Designing a minibinder against an AP2/ERF domain-containing protein

The target is an AP2/ERF domain-containing protein, possibly one domain of it: MSSSSEYRIWELMLHRCENPKDKRYKDYGGRGITVCHQWHDFNSFYADMGARPDGLTLDRIDNDKGYSPENCRWATASEQQLNRRKLKGSKSRFVGVTQRPSGRWSARITVNYKDIYLGDYDTEEAASEAYQKAKKRVLEEFELMRKQRGL

The starting minibinder has 92 residues: DRRDELIIAVIIIASLMENFPSPDELAAFEKQFNDNTKYLRMERRGDDLYIRFVGTDRYLIYSPATDKKYYEENGVRREVSREEFFRILLAQ

Predicted complex (target, then binder):
């Protein structure tokens, strides 16, 4: 799977929301459609969205809201319905958090196309905190890497 | 990419230090660590967690009972801070 397609989609999202010269701006940025703060960094976008399945597009669940992890998916309508059922089975509204049969809460984060297990926790909130700490660390390390390479 | 693999290693180890897992969960951490890098190998020795630099006699060591961290080279061990632990890890 090509990482360039996710980066290209991310770039186009920013342009249509934030560049008044973009031909799609009227329908996006000009309507007040925004990109959440953290998604101005590609690595944060990719951590939330994961690899794009072939043939799927970035889609907003609510067309009146902006781009954010809570409002975006890779899907056609049919695949969204399937994915929604899988998420209902997890019993969690937090990104990267699922419930084990034991009742404990598992946290995971995607880094560089790999799904990384962060541990099991006694509460949903603790698992979500573990996810958020890992995400912060990932973003900090990628930023340091970019500075060292002049990116 | 080597840097990307080291970042994954950092995330796994930091997670372990912040919420040290049960023996069954630790096995999953160990497996995923060893599956996600070719430069480092995680192994348990007694109650401690050893991170070996592959092809060397250099180790980073975490003792969960005391929350102490060490660096060992050629059998000579010194205690290190959390910051120095990760600095040594990432310098590869």
């Amino acid at each position: 799977m090509s990482s360039s397609s996710e980066y290209r989609i991310w770039e186009l999202m920013l342009h249509r929301c934030e560049n008044p010269k973009d031909k799609r701006y009227k329908d996006y940025g000009g309507r007040g459609i925004t990109v959440c703060h953290q998604w101005h960094d590609f690595n944060s976008f990719y951590a939330d969205m994961g690899a794009r399945p072939d043939g799927l597009t970035l889609d907003r669940i609510d067309n009146d809201k902006g781009y954010s992890p809570e409002n975006c998916r890779w899907a056609t309508a049919s695949e969204q319905q399937l994915n929604r059922r899988k998420l209902k089975g997890s019993k969690s509204r937090f990104v990267g958090v699922t419930q084990r049969p034991s009742g404990r809460w598992s946290a995971r984060i995607t880094v560089n196309y790999k799904d990384i297990y962060l541990g099991d926790y006694d509460t949903e909130e603790a698992a979500s905190e573990a996810y958020q700490k890992a995400k912060k660390r990932v973003l900090e390390e990628f930023e340091l890497m970019r500075k060292q390479r002049g990116l | 990419d080597r840097r990307d693999e080291l970042i994954i290693a950092v995330i796994i180890i930091a997670s372990l230090m912040e919420n040290f897992p049960s023996p069954d969960e630790l096995a999953a951490f160990e497996k995923q660590f060893n599956d996600n890098t070719k430069y480092l190998r995680m192994e348990r020795r007694g109650d401690d967690l050893y991170i070996r630099f592959v092809g060397t006699d250099r180790y980073l060591i975490y003792s969960p009972a005391t929350d102490k961290k060490y660096y060992e080279e050629n059998g000579v061990r010194r205690e290190v801070s959390r910051e120095e632990f990760f600095r040594i890890l990432l310098a590869q």

The site includes target strands bearing V111 and I116 through Y121, the loop residue N112, and a helical surface from A130 to Q148. Binder helix 1 lies against both the strands and the helical surface, helix 2 meets the stretch around Y117, and helix 3 sits at the margin. Below, residues numbered above 100 belong to the target and all others to the binder.

All structures and binding changes here are computed by a model, with none measured. Each mutant is built from and compared with the incumbent, the best design so far.

Problem. What does P21->R, in the loop after helix 1, do to the starting design?

Solution. Predicted affinity is higher, and this mutant becomes the incumbent. Proline has no lasting contact with the target, whereas the long arginine side chain hydrogen-bonds to Y121. E25 also gains a hydrogen bond to the D120 backbone. These additions apparently outweigh the loss of E25's salt bridge with R104 and some packing by N19 and E25.

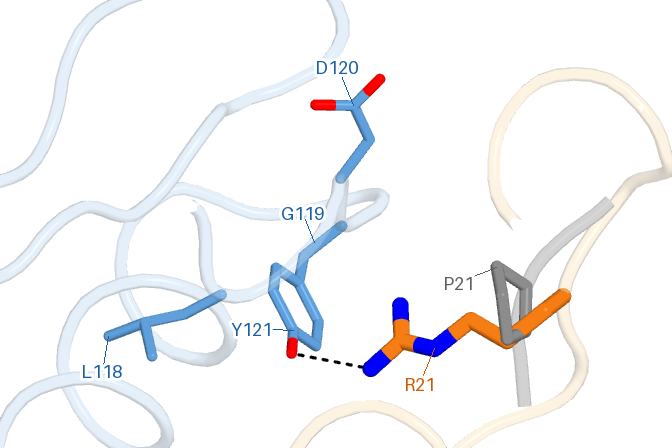
P21->R near target L118 through Y121, with the old side chain gray, the new one orange and target residues blue. These views use one predicted model apiece and draw its polar contacts as dashes; the discussion ignores those that don't recur across predictions.

Problem. How does I7->F/I12->V/E25->G, spanning helices 1 and 2, fare?

Solution. There is a large predicted loss. In the incumbent, I7 rests against E141, I12 touches I116, and E25 hydrogen-bonds to Y117 and the D120 backbone. The mutant cannot be placed reliably on the target. Phenylalanine adds bulk, valine shortens the reach toward I116, and glycine removes a side chain while loosening a helix, so any of them could contribute.

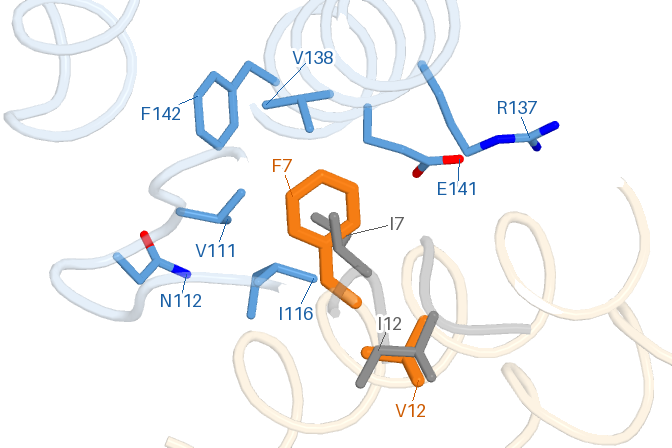
I7->F/I12->V with target I116, V138, E141 and F142.

Problem. What follows from I7->L/E18->F in helix 1, together with N36->W in helix 2?

Solution. Predicted binding is greatly reduced. Beforehand, I7 contacts E141, E18 forms a salt bridge with K133, and N36 hydrogen-bonds to K114. Afterward, no dependable binding arrangement emerges. Exchanging polar partners for bulky rings may be costly, as may leucine's different branching, but the effects cannot be separated.

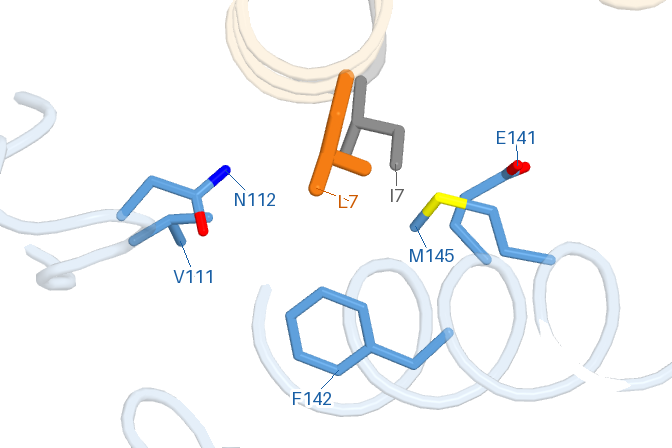
I7->L beside target E141, F142 and M145.

Problem. What is the effect of I12->Y/E18->S/R21->E, in helix 1 and the following loop?

Solution. It is predicted to be severely damaging. The original residues meet I116, K133 and Y121 respectively, while the mutant's position on the target is uncertain. Tyrosine might crowd I116, serine cannot keep the salt bridge, and glutamate would bring negative charge near D120.

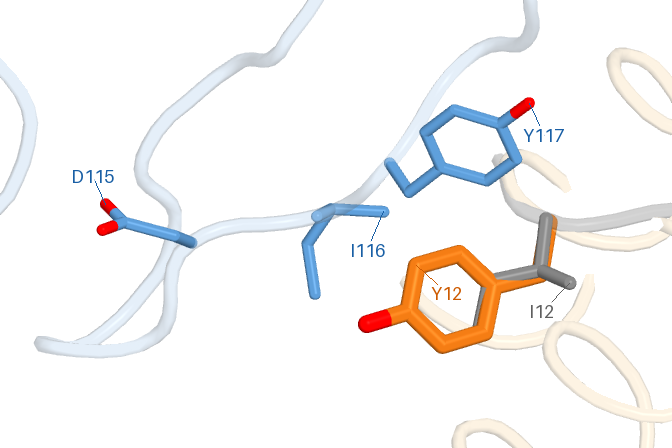
I12->Y, overlaid on the incumbent's pose, with target D115, I116 and Y117.

Problem. How does S15->A/E18->I/L90->M, in helices 1 and 3, compare with the incumbent?

Solution. It brings a predicted gain, and all three replacements are carried forward. A15 keeps serine's contact with L118, offering a nonpolar surface and a stronger preference for helix. I18 gives up the K133 salt bridge to nestle against Y121 and A130. M90, like the leucine, only grazes E141. Nearby, N19 regains contact with Y121 and R21 adds a hydrogen bond to the D120 backbone. Better hydrophobic matching is a plausible cause, though no replacement is tested alone.

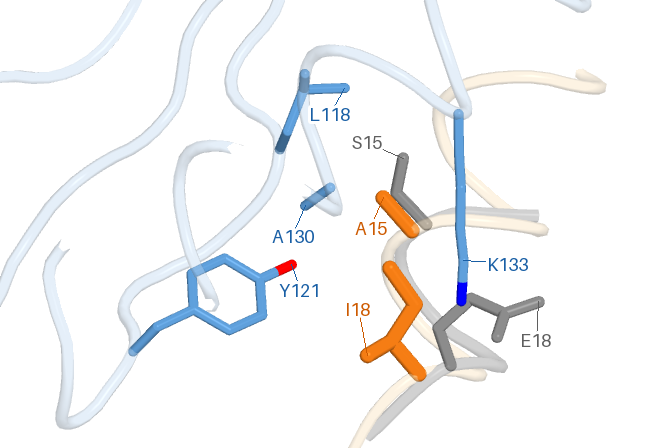
S15->A/E18->I among target L118, Y121, A130 and K133.

Problem. What happens with D4->Q/I11->T/F29->L, across helices 1 and 2?

Solution. Predicted affinity is far lower. In the incumbent, D4 touches N112, I11 sits against I116 and V138, and F29 covers Y117, L118 and G119. No trustworthy complex is obtained for the mutant. Threonine is small and polar for such hydrophobic neighbours, and leucine lacks the broad ring, either of which could undermine the fit.

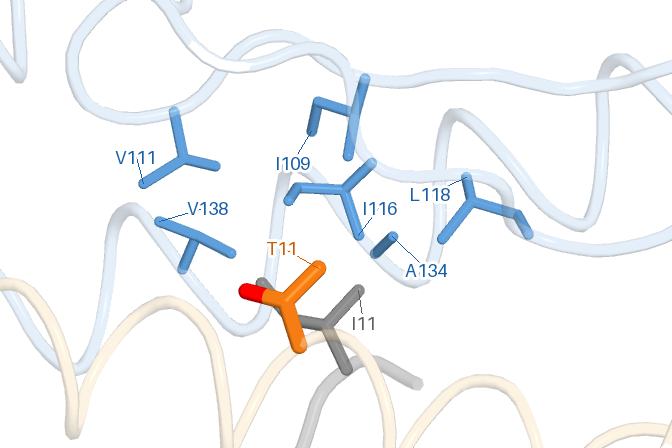
I11->T with target I109, I116, A134 and V138.

Problem. What does the loop replacement R21->I do on its own?

Solution. The predicted loss is large. Arginine lies against Y121 and hydrogen-bonds to it and to the D120 backbone, while isoleucine finds no steady partner. The I18 contact with A130 and the E25 hydrogen bond to Y117 also disappear. This suggests that arginine's reach and hydrogen-bond donors help seat the surrounding interface.

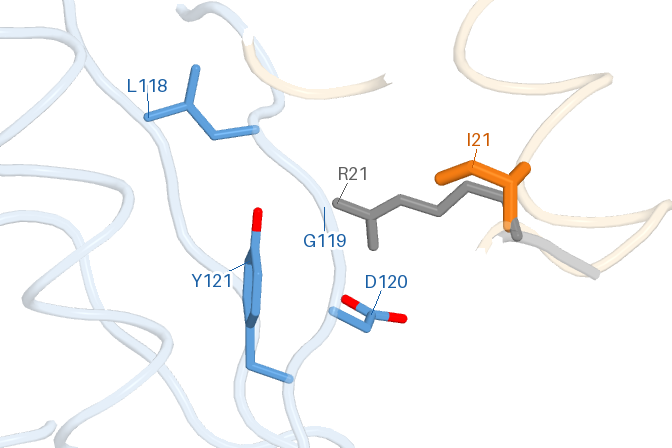
R21->I opposite target L118, G119, D120 and Y121.

Problem. How does the design respond to D4->Q/A14->I/A28->I, in helices 1 and 2?

Solution. Predicted binding is improved, making this the new incumbent. Q4 retains the contact with N112 and hydrogen-bonds to it. Where A14 has no consistent contact, I14 reaches K133 and R137, whose long side chains offer nonpolar stems beneath their charged tips. I28 settles against Y117, which alanine only brushes. Each replacement adds an interaction, so the credit may be shared.

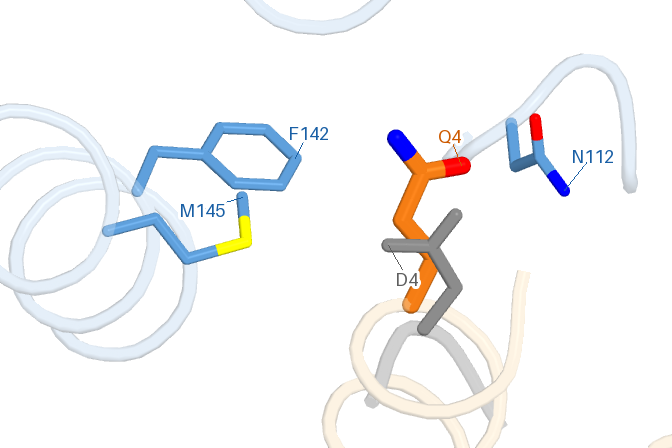
D4->Q near target N112, F142 and M145.

Problem. What is expected of I7->V/I11->K/F29->V, again in helices 1 and 2?

Solution. This set is predicted to be highly damaging. I7 now contacts V138, E141 and F142, I11 fits among I116, A134, R137 and V138, and F29 spans Y117 to G119. The mutant has no reliable docking geometry. Lysine would put a charge in largely nonpolar surroundings, and the smaller valines would probably leave gaps.

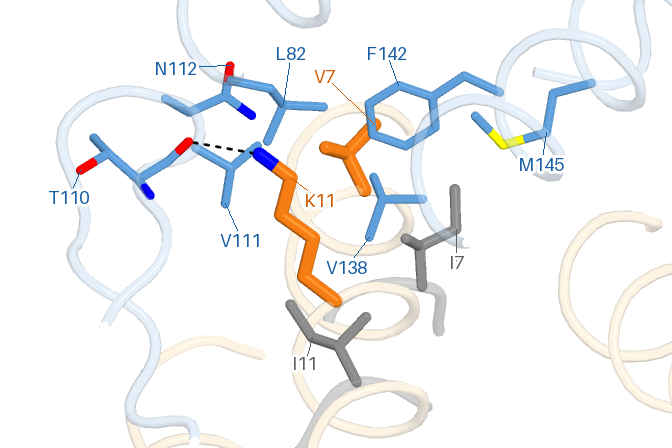
I7->V/I11->K with target V111, N112, V138 and F142.

Problem. What comes of D1->E/E25->D/F29->Y, at the N terminus and in helix 2?

Solution. Predicted binding is sharply reduced. Position 1 has no stable contact either way. The shorter D25 loses glutamate's hydrogen bonds to Y117 and the D120 backbone. Y29 still touches Y117 and L118 and adds a hydrogen bond to the L118 backbone, but leaves G119. I18 also parts from A130, and R21 loses its hydrogen bond to Y121. The new bond seemingly cannot offset this wider loosening.

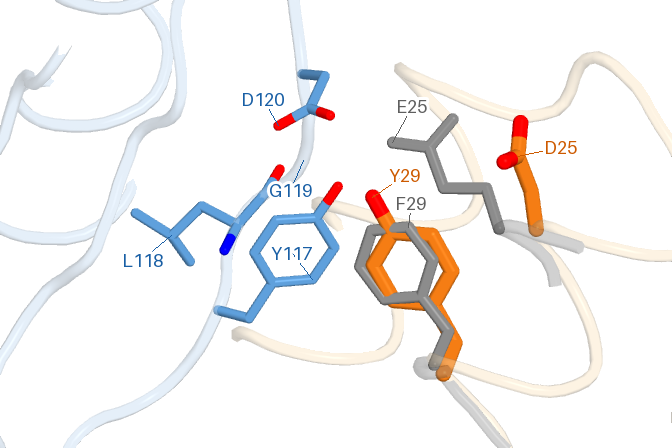
E25->D/F29->Y along target Y117 through D120.

Problem. How does R3->H/F29->M/Q32->A, in helices 1 and 2, turn out?

Solution. Predicted affinity is much lower. In the incumbent, R3 touches M145 and hydrogen-bonds to Q148, F29 covers the strand, and Q32 lies against I116 and Y117 while hydrogen-bonding to the Y117 backbone. The mutant's contacts are too uncertain to describe. Removing the ring and the amide together plausibly weakens helix 2's hold on the strand, although histidine may also matter.

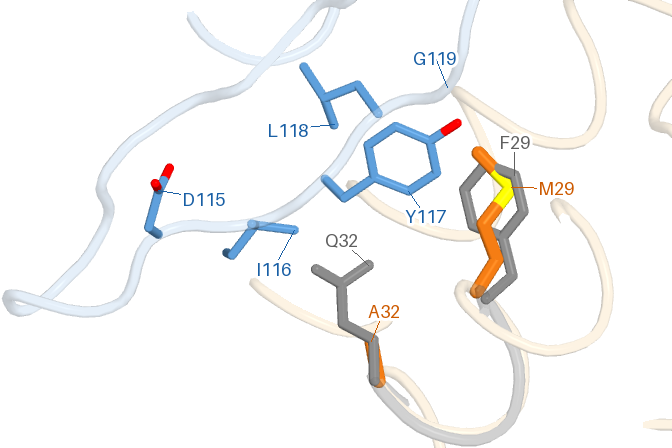
F29->M/Q32->A beside target D115 through G119.

Problem. What does F86->I, in helix 3, do?

Solution. It gives a predicted loss. Both side chains merely skim R137, and the only other change is that E25 no longer sits near the like charge of D120. The contacts do not explain this result.

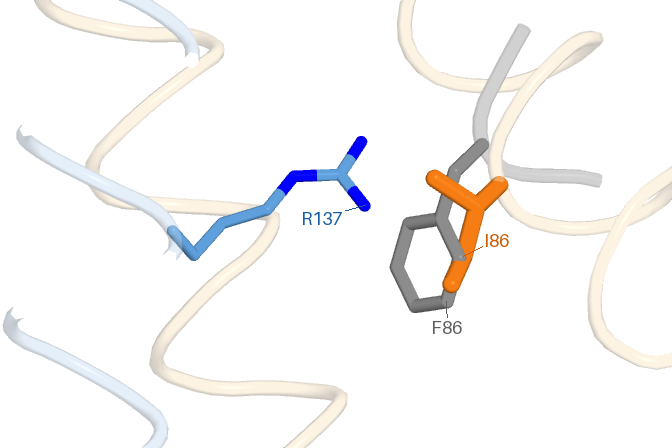
F86->I next to target R137.

Problem. What is the result of R3->Q, near the start of helix 1?

Solution. Predicted binding is essentially unchanged, and the incumbent keeps R3. Glutamine preserves the packing against M145 but drops the hydrogen bond to Q148. That bond and the positive charge therefore appear dispensable here.

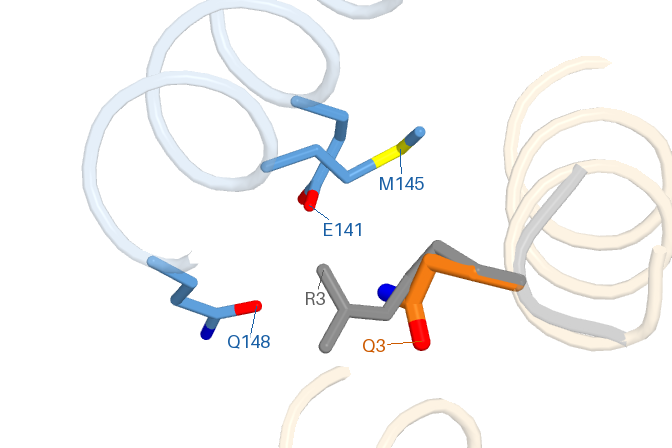
R3->Q with target E141, M145 and Q148.

Problem. How does Q4->F/Q32->L/F86->K, spread over helices 1, 2 and 3, perform?

Solution. A large predicted loss results. Q4 hydrogen-bonds to N112 and Q32 to the Y117 backbone, while F86 lies at the edge of R137. The mutant finds no convincing placement. Its nonpolar side chains at positions 4 and 32 cannot supply those bonds, and lysine could be repelled by R137.

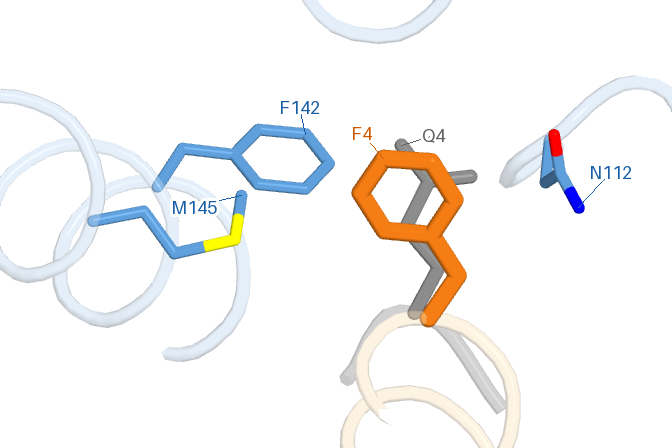
Q4->F, superposed on the incumbent's pose, near target N112, F142 and M145.

Problem. What about I8->E/N19->F/Q32->V, in helix 1, the loop and helix 2?

Solution. The combination is predicted to be very damaging. I8 normally rests on V111 and I116, N19 has only glancing contact with D120 and Y121, and Q32 bonds to the strand backbone. How the mutant would sit is unresolved. Glutamate is a poor chemical match for the hydrophobic patch and valine has no amide, while the role of F19 is unclear.

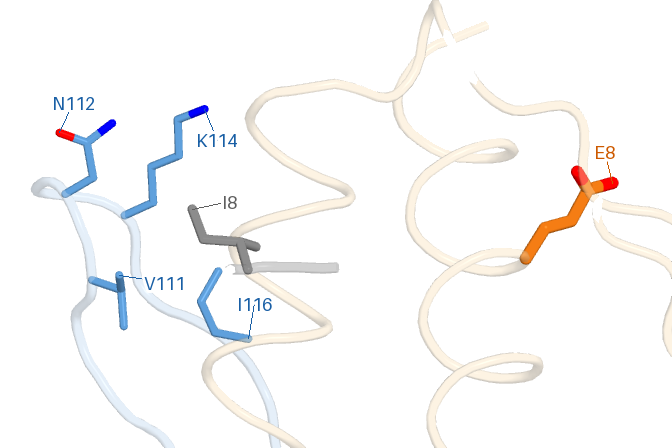
I8->E, laid onto the incumbent's pose, with target V111, K114 and I116.

Problem. What happens when helix 2 receives E25->K/F29->W/Q32->K?

Solution. Predicted affinity is far below the incumbent's. The original residues all engage Y117 and its neighbours, and the mutant yields no well-defined complex. Lysine at position 25 might seem a good partner for D120, but it cannot accept hydrogen bonds as glutamate does. Tryptophan's bulk and the loss of the Q32 amide are other possible costs.

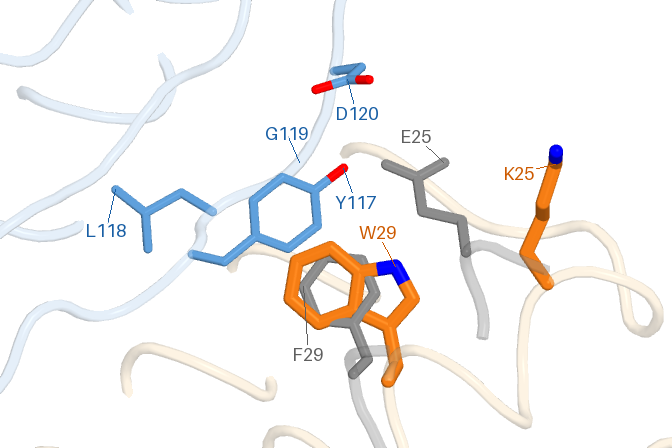
E25->K/F29->W, overlaid on the incumbent's pose, along target Y117 through D120.

Problem. What does Q32->M, in helix 2, do alone?

Solution. Predicted binding is reduced. Methionine keeps the packing against I116 and Y117 but loses the hydrogen bond to the Y117 backbone. Since the side chains are similar in size, the comparison suggests that the amide contributes something packing alone does not.

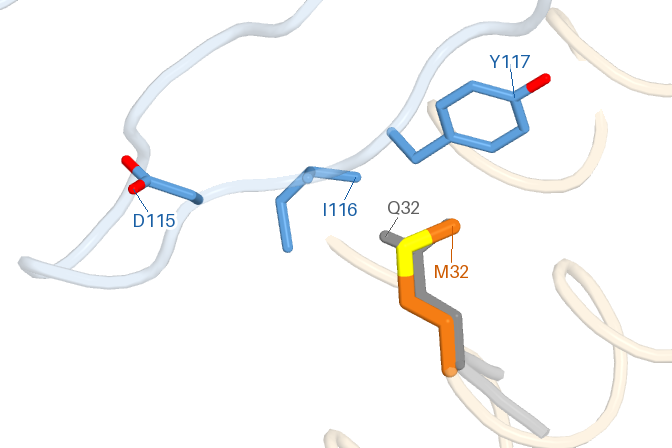
Q32->M against target D115, I116 and Y117.

Problem. How does A15->D/E25->Q/F86->Q, in helices 1, 2 and 3, fare?

Solution. It suffers a steep predicted loss. In the incumbent, A15 touches L118, E25 bonds to Y117 and the D120 backbone, and F86 just reaches R137. The mutant cannot be positioned with confidence. Aspartate against hydrophobic L118 is a likely liability, and any benefit from removing the negative charge near D120 is impossible to judge in this combination.

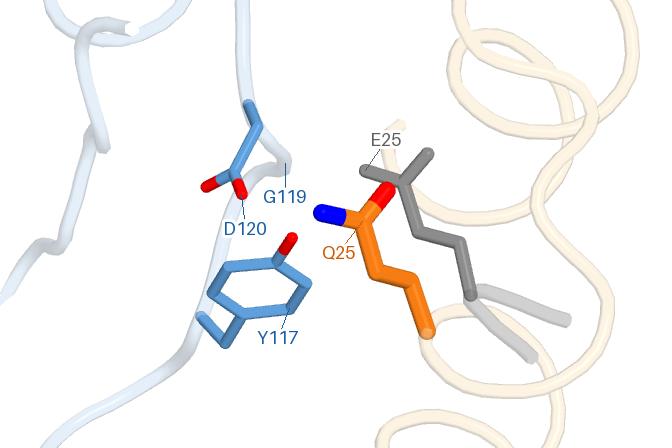
E25->Q, superposed on the incumbent's pose, with target Y117, G119 and D120.

The best design overall carries D4->Q/A14->I/S15->A/E18->I/P21->R/A28->I/L90->M. Its predicted affinity is far higher than that of the start, and its interface is modelled with confidence.

Its sequence is: DRRQELIIAVIIIIALMINFRSPDELAIFEKQFNDNTKYLRMERRGDDLYIRFVGTDRYLIYSPATDKKYYEENGVRREVSREEFFRILMAQ

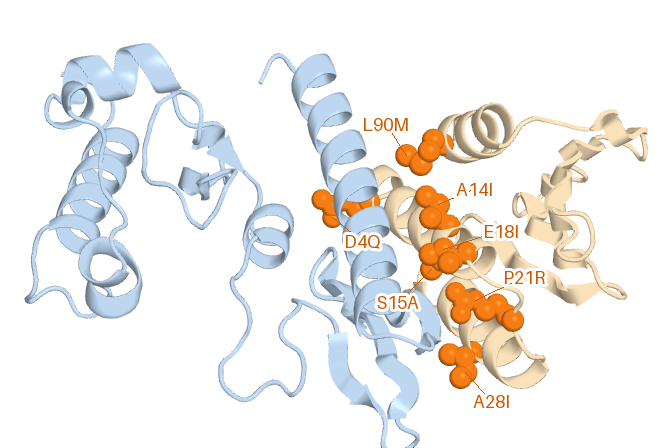
The whole final complex, with the target pale blue, the binder pale orange and side chains that differ from the start as orange spheres.

For this target, the predictions favor a hydrophobic face on binder helix 1. I7, I8, I11 and I12 cover the surface formed by target V111, I116, V138 and F142, while V10 and I14 lie along R137, a small A15 meets L118, and I18 reaches A130. On helix 2, they favor I28 against Y117 and phenylalanine at position 29, spanning Y117 to G119. These preferences rest on contacts and combined replacements, so their individual weights are uncertain.

Around that core, the predictions favor polar side chains long enough to hydrogen-bond to the target. Single replacements support arginine at 21, reaching Y121, and glutamine at 32, reaching the Y117 backbone. E25 and Q4 fit the same pattern on less direct evidence. Position 3 accepts arginine or glutamine, and F86 is best retained despite its marginal contact. The changes to avoid, as modelled, are charged or polar residues in the hydrophobic face, substitutes for the F29 ring, and side chains that give up the hydrogen bonds along target Y117 to Y121.